Target, dimethylargininase from Gamasina: MAFGKTTHAIVCRVPESYCKLTSIVTGTQSTEQAKREHSAYCSVLRDLNIDVIELPSDELSPECPFVNDLAVVTNGTAFICKPASRQRLKEVELIRKTIEREIGIRIEEVEDPTATIEGGDVLFTGDEFFVGISPRTNEAGARALARVFPEFPTIPIKVMCKEPMKSVISMAGPGIICVSNSKEAQLMKREIEREATRQYQTVTVHDDRAANCLYANKTLIHRSEFPQSKLEFVRKIDFPRIELPLTHLSPVNVGLTSLSIMIEKPKCF

Starting design, a 68-residue minibinder: MSEEEKKTYEEIKKEFLEIRKKTKDKYMKKRFREFRWLLKDFLEKGLSFKKFKRYARKFLKILREEVK

The two are predicted to dock like this:
Amino acid sequence: MAFGKTTHAIVCRVPESYCKLTSIVTGTQSTEQAKREHSAYCSVLRDLNIDVIELPSDELSPECPFVNDLAVVTNGTAFICKPASRQRLKEVELIRKTIEREIGIRIEEVEDPTATIEGGDVLFTGDEFFVGISPRTNEAGARALARVFPEFPTIPIKVMCKEPMKSVISMAGPGIICVSNSKEAQLMKREIEREATRQYQTVTVHDDRAANCLYANKTLIHRSEFPQSKLEFVRKIDFPRIELPLTHLSPVNVGLTSLSIMIEKPKCF
Amino acid sequence: MSEEEKKTYEEIKKEFLEIRKKTKDKYMKKRFREFRWLLKDFLEKGLSFKKFKRYARKFLKILREEVK
């Protein structure tokens, strides 16, 4: 039940319309730098021997780089998420078709019309799911995930912050949870510890944005912008680390996990 | 439901109840709650019998192994 080998990652290129999101949040014209950060992210994934499938940008979908919200993939099955926003439903169809065409694993969809669930609220530890209940993800969505993956417990957790659960909690490696030291993140961590089916080690970091990190193929990818939080990774992580900035690509509650759907494609015989 | 479907549903329900009797473990209680969610989806939320049967049988296989 440890993390398997990631063989493929689905990503989506940054559209020019991304500037509409950043100008609301930052007031800057930073799309070119976001594209450079996205390219560096893809290059790191390729250095980890991951086959990166880059989808073309969609100018009508400014959030299209944030593909992790759209599917949960593990154990040979892709669960297609159901975003709360109707604006993202077209993106879901492209993700479903990409998985069918390029990966060829079992696809499960949400049938309950009242269910919503986004991958940013789904923490998979390798042993169980913690699903953040929030305006984006409801209990019906958590139940839809649970019936698709009966081999893993699914545990609803109330999201105590405005952003998705994985904005402040992520996996730093097998059995290792990374969490922000903020009050809201610590409340969620305590509920996770109380409800969890096993014990996890914790890395507590000093910046919310640093708490979203990405483990793949025996390597931790974490943010380069946060020196105090970096010290916690240096102290606690004994396997390779790669640092990446997301200064321009993450101002809208996005982190390293948001930019890809990580997949282990089964071997064919 | 057809008579064949009713029979299958009752067999699935019986098997679940037999597994539940074997343990009061805290982990298994969480797993039994999830199976009851599946029953509710079928009975109240429009999950098709075909999908219910498939999910339930996969889940019961897993629950039998977990209770050991």

The site centres on target residues Arg143 to Pro156, where Ala146, Pro150, Pro153 and Pro156 offer nonpolar surface beside the charges of Arg143, Arg147 and Glu151. Target Arg106, Glu108 and Glu111 form one flank, and Glu195 and Thr197 another. The binder meets this surface with helices 2 and 3.

All structures and outcomes here are computed, with effects on binding judged from predicted complexes rather than measured. Each mutant is built on the best design so far, the incumbent, and every substitution is in the binder.

Mutant 1 combines p.Leu38Phe in helix 2 with p.Tyr55Met in helix 3. Both original residues rest against target Arg147, and Tyr55 also hydrogen-bonds to target Glu108. From what the model says, the pair likely diminishes binding greatly. The mutant cannot be placed reliably on the target. Methionine lacks tyrosine's hydroxyl, and phenylalanine may crowd Arg147, but the two effects cannot be separated.

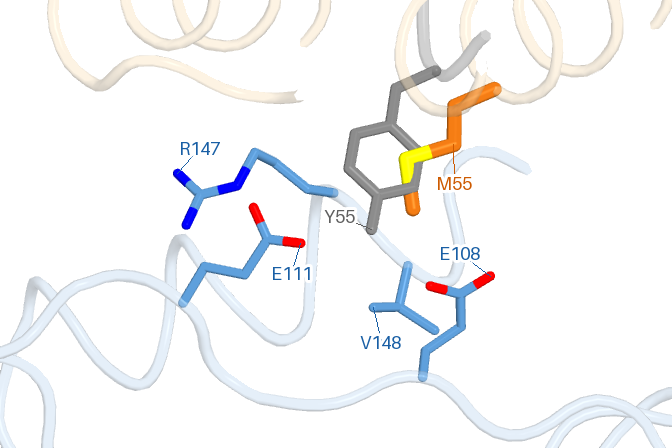
The p.Tyr55Met substitution, with the old side chain gray, the new one orange, and target Glu108, Glu111, Arg147 and Val148 blue. These views use one predicted model apiece and draw its polar contacts as dashes; the description keeps to bonds found in a majority of the models.

Mutant 2 carries p.Tyr27Gln and p.Arg31Tyr, both in helix 2. Tyr27 lies against target Pro153 and Thr197, while Arg31 touches Pro153 and hydrogen-bonds to the target backbone at Pro150 and Phe152. Adding these substitutions should make binding weaker. No dependable pose emerges. The cost could come from removing a ring that covers proline, from losing arginine's hydrogen-bond donors, or from both.

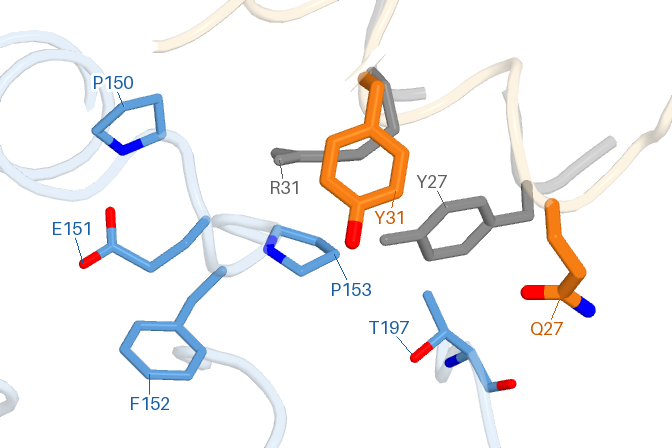
The p.Arg31Tyr and p.Tyr27Gln substitutions, with target Pro150 to Pro153 and Thr197.

Mutant 3 pairs p.Lys30Arg with p.Trp37Asp in helix 2. Lys30 forms a salt bridge with target Glu195, and Trp37 covers target Arg143, Ala146 and Pro156. If both are introduced, binding is predicted to weaken sharply. The new contacts are uncertain. Since arginine keeps the charge at position 30, trading a broad ring for a small carboxylate at 37 is the likelier cause, though it is not tested alone.

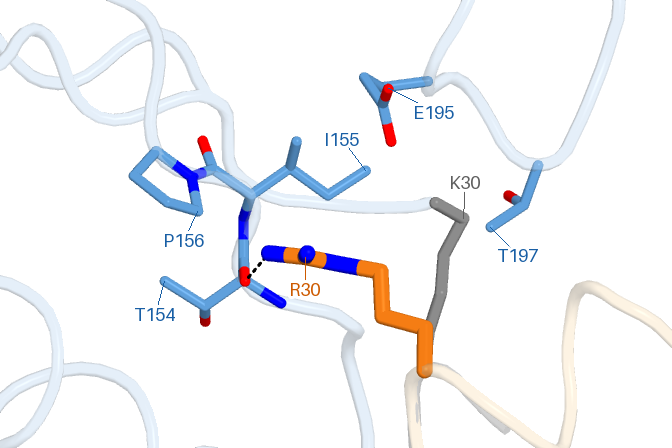
The p.Lys30Arg substitution, with target Thr154 to Pro156, Glu195 and Thr197.

Mutant 4 makes p.Tyr27Phe in helix 2 and p.Lys58His in helix 3. Tyr27 contacts target Pro153 and Thr197; Lys58 lies along target Pro150 and pairs with Glu151. Against the incumbent, the predicted advantage in binding goes to the incumbent. The model settles on no trustworthy arrangement. Histidine, short and mostly neutral, may fail to replace the salt bridge, and the missing tyrosine hydroxyl could matter too.

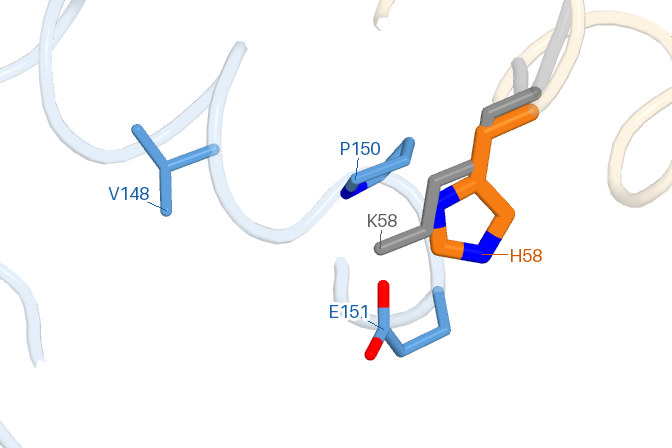
The p.Lys58His substitution, with target Val148, Pro150 and Glu151.

Mutant 5 is p.Asp41Gln, at a helix 2 residue that forms a salt bridge with target Arg147. With this substitution in place, the binder plausibly binds much worse. Its position on the target becomes uncertain. Glutamine is longer and uncharged, which suggests that a negative charge near Arg147 is an important anchor.

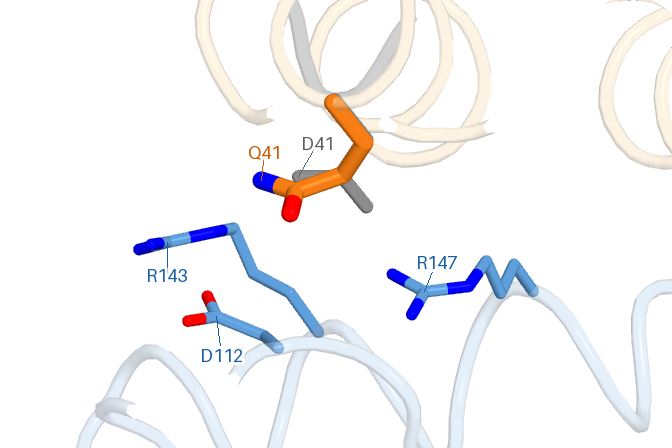
The p.Asp41Gln mutant laid onto the earlier design's pose, with target Asp112, Arg143 and Arg147.

Mutant 6 is p.Glu34Arg in helix 2. Glu34 sits against target Pro153 and Thr154 and hydrogen-bonds to the backbone of Thr154. According to the model, the substitution likely diminishes binding severely. No reliable complex is obtained. A carboxylate can accept a hydrogen bond from a backbone amide, whereas arginine cannot and may also be too long for the space. The starting design is still the incumbent.

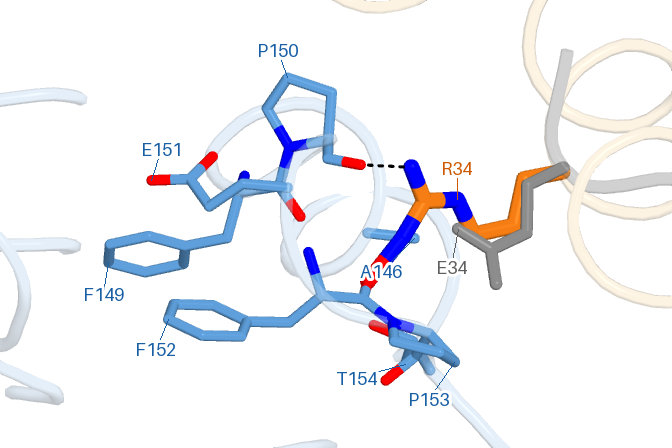
The p.Glu34Arg substitution, with target Ala146 and Phe149 to Thr154.

Mutant 7 is p.Lys58Arg, replacing the helix 3 lysine that touches target Pro150 and pairs with Glu151. Adding it should make binding tighter. Arg58 keeps both interactions and adds a hydrogen bond to the backbone of target Val148, while binder Lys30 gains packing against target Glu195. The broad guanidinium group probably serves the carboxylate and the backbone together, outweighing its closeness to the positive target Arg106. This mutant becomes the incumbent.

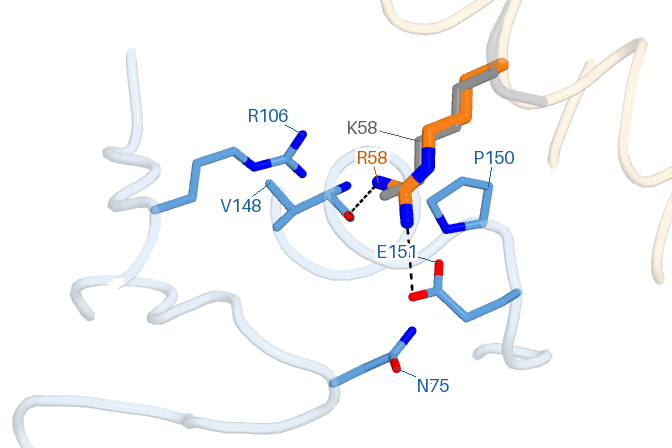
The p.Lys58Arg substitution, with target Asn75, Arg106, Val148, Pro150 and Glu151.

Mutant 8 combines p.Tyr27Ile and p.Arg33Phe in helix 2. In the incumbent, Tyr27 rests on target Thr197, and Arg33 only grazes target Thr154, Ile155 and Pro156. If the pair is introduced, binding is expected to weaken greatly. The pose is too uncertain to assign contacts. Branched isoleucine may be a poor stand-in for a flat ring, but the change at 33 could also be responsible.

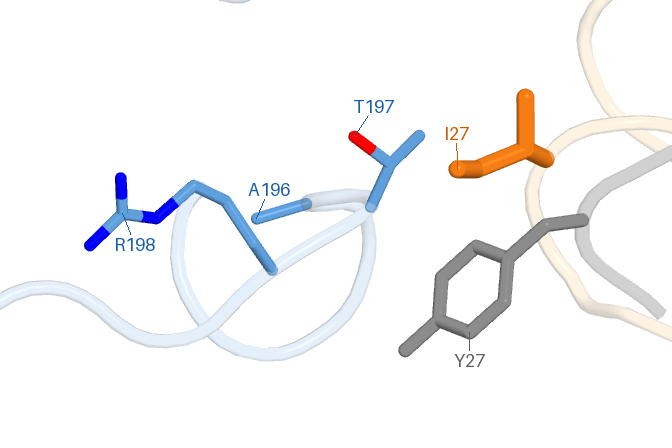
The p.Tyr27Ile substitution, with target Ala196, Thr197 and Arg198.

Mutant 9 is p.Arg33Lys alone, changing the same arginine at the edge of target Thr154 to Pro156. In predicted binding, the incumbent has the advantage. Lys33 makes no lasting contact with the target, although binder Asp41 gains packing against target Arg147. The contacts do not readily explain the loss.

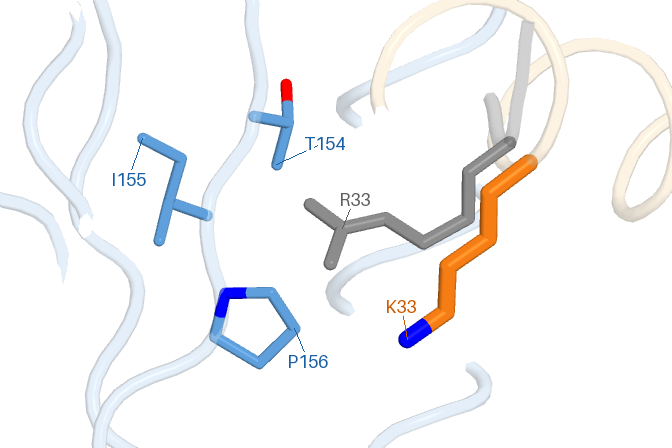
The p.Arg33Lys substitution, with target Thr154, Ile155 and Pro156.

Mutant 10 carries p.Lys40Glu in helix 2 and p.Ile62Val in helix 3. Lys40 has no consistent partner on the target, and Ile62 lies against target Pro150 and Glu151. With both in place, the binder plausibly binds far better. Glu40 forms a salt bridge with target Arg143, and Val62 keeps the isoleucine's partners. Binder Tyr55 gains packing against target Val148, while binder Lys30 loses its packing against target Glu195. Reversing the charge near Arg143 is the more evident explanation, but neither substitution is isolated. Both are carried forward.

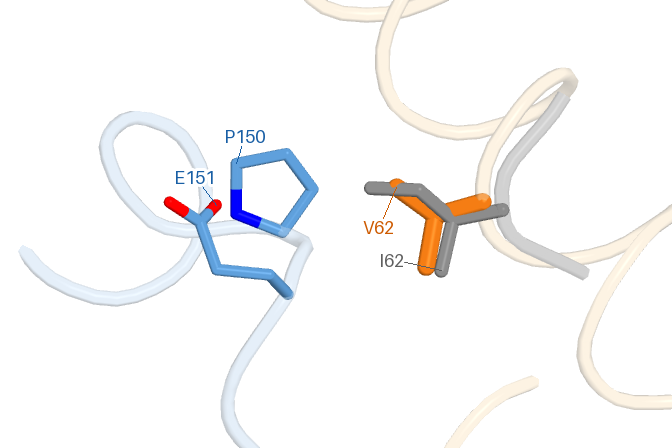
The p.Ile62Val substitution, with target Pro150 and Glu151.

Mutant 11 is p.Phe59Tyr, adding a hydroxyl to the helix 3 ring that sits on target Pro150. From what the model says, this likely diminishes binding. Tyr59 keeps Pro150, touches target Arg147 and hydrogen-bonds to the backbone of target Ala146. Binder Tyr55 gains a hydrogen bond to target Glu111 but leaves Val148, and binder Leu47 leaves target Arg147. Burying the hydroxyl and shifting its neighbours may cost more than the new bonds return.

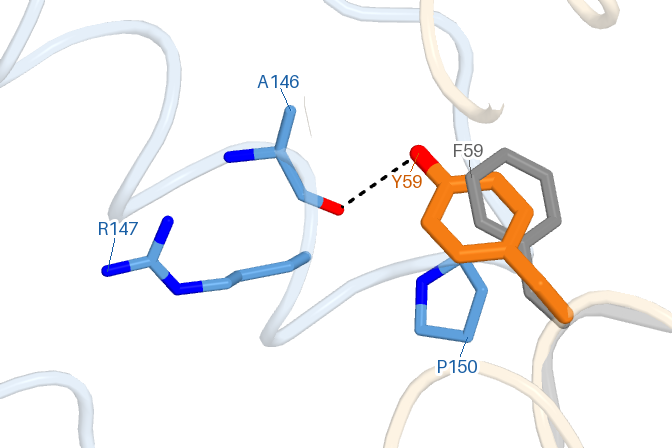
The p.Phe59Tyr substitution, with target Ala146, Arg147 and Pro150.

Mutant 12 is p.Gly46Lys, in the loop between helices 2 and 3, where the glycine has no stable target contact. Adding it should tighten binding. Lys46 lies against target Asp112, and their backbones share a hydrogen bond. Binder Ser48 gains a hydrogen bond to target Glu111, and binder Asp41 gains packing against target Arg147. In exchange, binder Leu47 leaves Arg147 and binder Lys51 loses its salt bridge with Glu111. The loop appears to settle against this acidic stretch, perhaps helped by added positive charge and reduced flexibility. This mutant becomes the incumbent.

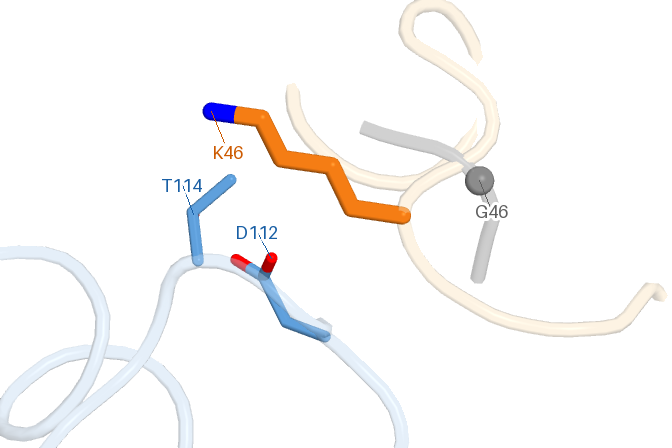
The p.Gly46Lys substitution, with target Asp112 and Thr114.

Mutant 13 is p.Leu47Ile, at a loop residue now touching target Glu111. If it is introduced, binding is predicted to stay about the same. Ile47 rests against target Arg147 instead, apparently an even exchange between similar nonpolar side chains. The incumbent keeps leucine.

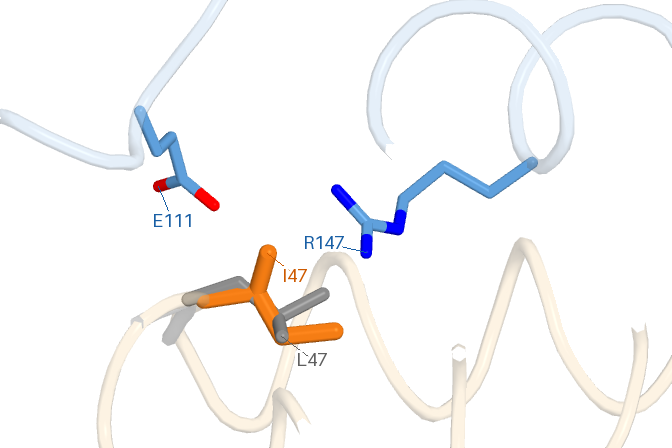
The p.Leu47Ile substitution, with target Glu111 and Arg147.

Mutant 14 is p.Arg54Lys in helix 3. Arg54 forms a salt bridge with target Glu108 while lying near the like charge of target Arg106. Against the incumbent, predicted binding is a tie. Lys54 reproduces both the attraction and the repulsion, so either positive side chain seems adequate. Arginine is retained.

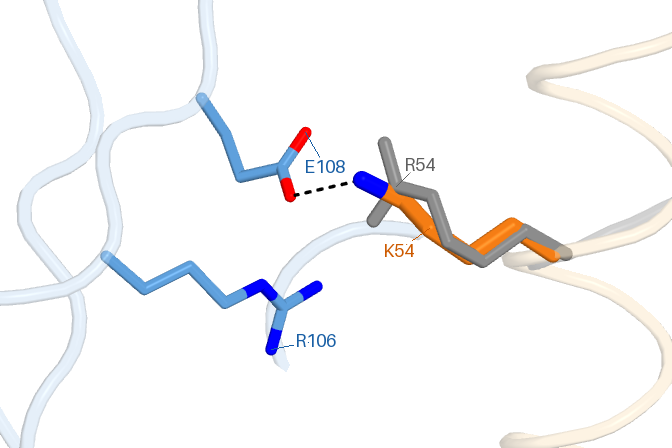
The p.Arg54Lys substitution, with target Arg106 and Glu108.

Mutant 15 is p.Glu66Leu, near the end of helix 3, where the glutamate has no persistent target contact. With it in place, the binder plausibly binds about as well as before. Leu66 finds no partner either, which probably explains the result. The backbone hydrogen bond between binder Lys46 and target Asp112 disappears without evident cost. The incumbent stands.

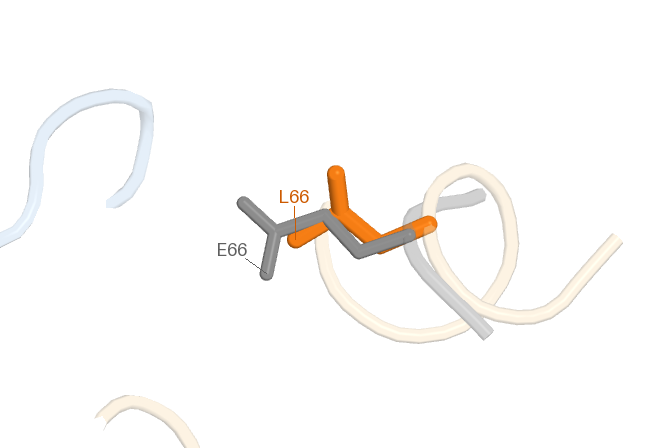
The p.Glu66Leu substitution, with no target residue close enough to be drawn.

Mutant 16 is p.Lys6Arg in helix 1, at a lysine away from the interface. According to the model, it likely has no appreciable effect on binding. Arg6 also stays clear of the target and preserves the charge, so there is little reason to expect a difference. It is not carried forward.

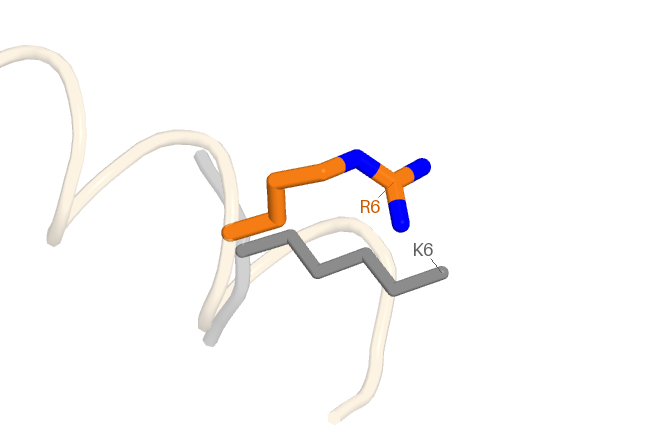
The p.Lys6Arg substitution, with no target residue near enough to appear.

Mutant 17 is p.Lys51Ser, at a helix 3 residue lying against target Glu111. Adding it should leave binding about the same. Ser51 hydrogen-bonds to Glu111, while target Asp112 loses its backbone bond with binder Lys46 and comes near the like charge of binder Asp41. These changes may offset one another, and the incumbent is kept.

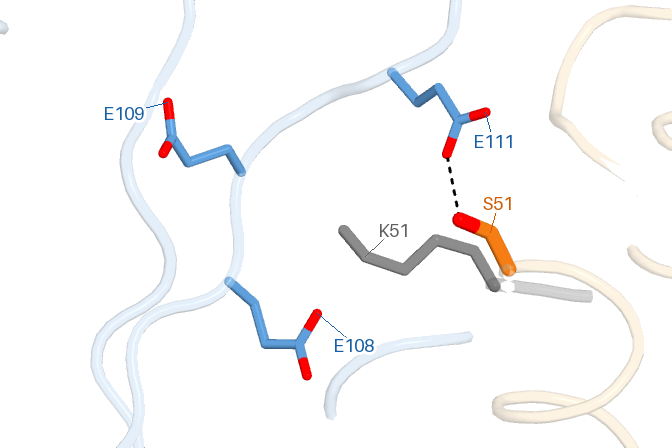
The p.Lys51Ser substitution, with target Glu108, Glu109 and Glu111.

The best design overall is mutant 12, which carries p.Lys40Glu, p.Gly46Lys, p.Lys58Arg and p.Ile62Val. Its interface is modelled with confidence, and it is predicted to bind far better than the starting design.

Final sequence: MSEEEKKTYEEIKKEFLEIRKKTKDKYMKKRFREFRWLLEDFLEKKLSFKKFKRYARRFLKVLREEVK

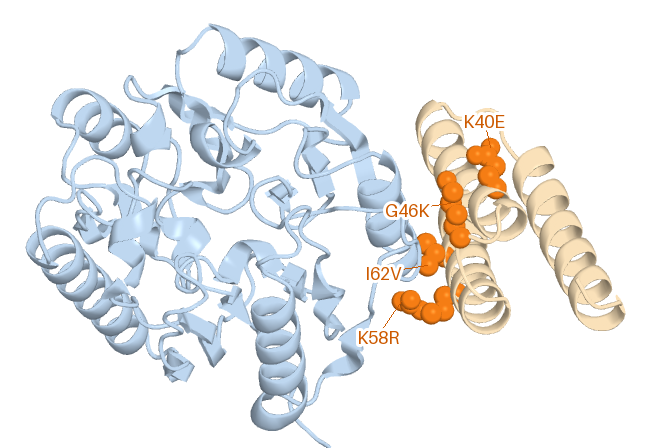
The whole final complex, with the target pale blue, the binder pale orange, and the side chains that differ from the start as orange spheres.

The predictions favor a binder whose helix 2 presents acidic side chains to this target. Binder Asp41 pairs with target Arg143 and Arg147, and binder Glu34 hydrogen-bonds to the target backbone at Thr154. Glutamine at 41 and arginine at 34 are each very costly alone. Binder Glu40 adds a salt bridge to target Arg143, although its benefit is seen only together with Val62.

Around these charges, the favored designs keep ring and aliphatic packing: binder Tyr27 against target Pro153, Trp37 against target Ala146 and Pro156, Leu38 and Tyr55 against target Arg147, and Phe59 and Val62 against target Pro150. Binder Arg31 bonds to the target backbone, and binder Lys30 pairs with target Glu195. Apart from position 59, the evidence for these residues comes from paired substitutions, so their individual importance is uncertain.

Opposite the target's acidic residues, the predictions favor arginine at binder position 58, reaching target Glu151 and the Val148 backbone, and lysine over glycine at binder position 46, beside target Asp112. Binder position 54 accepts either arginine or lysine, and positions 6, 47, 51 and 66 tolerate the substitutions tried. The changes to avoid, on these predictions, are removing the carboxylates at 34 or 41, replacing Arg33 because its contacts look slight, and adding a hydroxyl to Phe59, where an extra hydrogen bond comes with weaker modelled binding.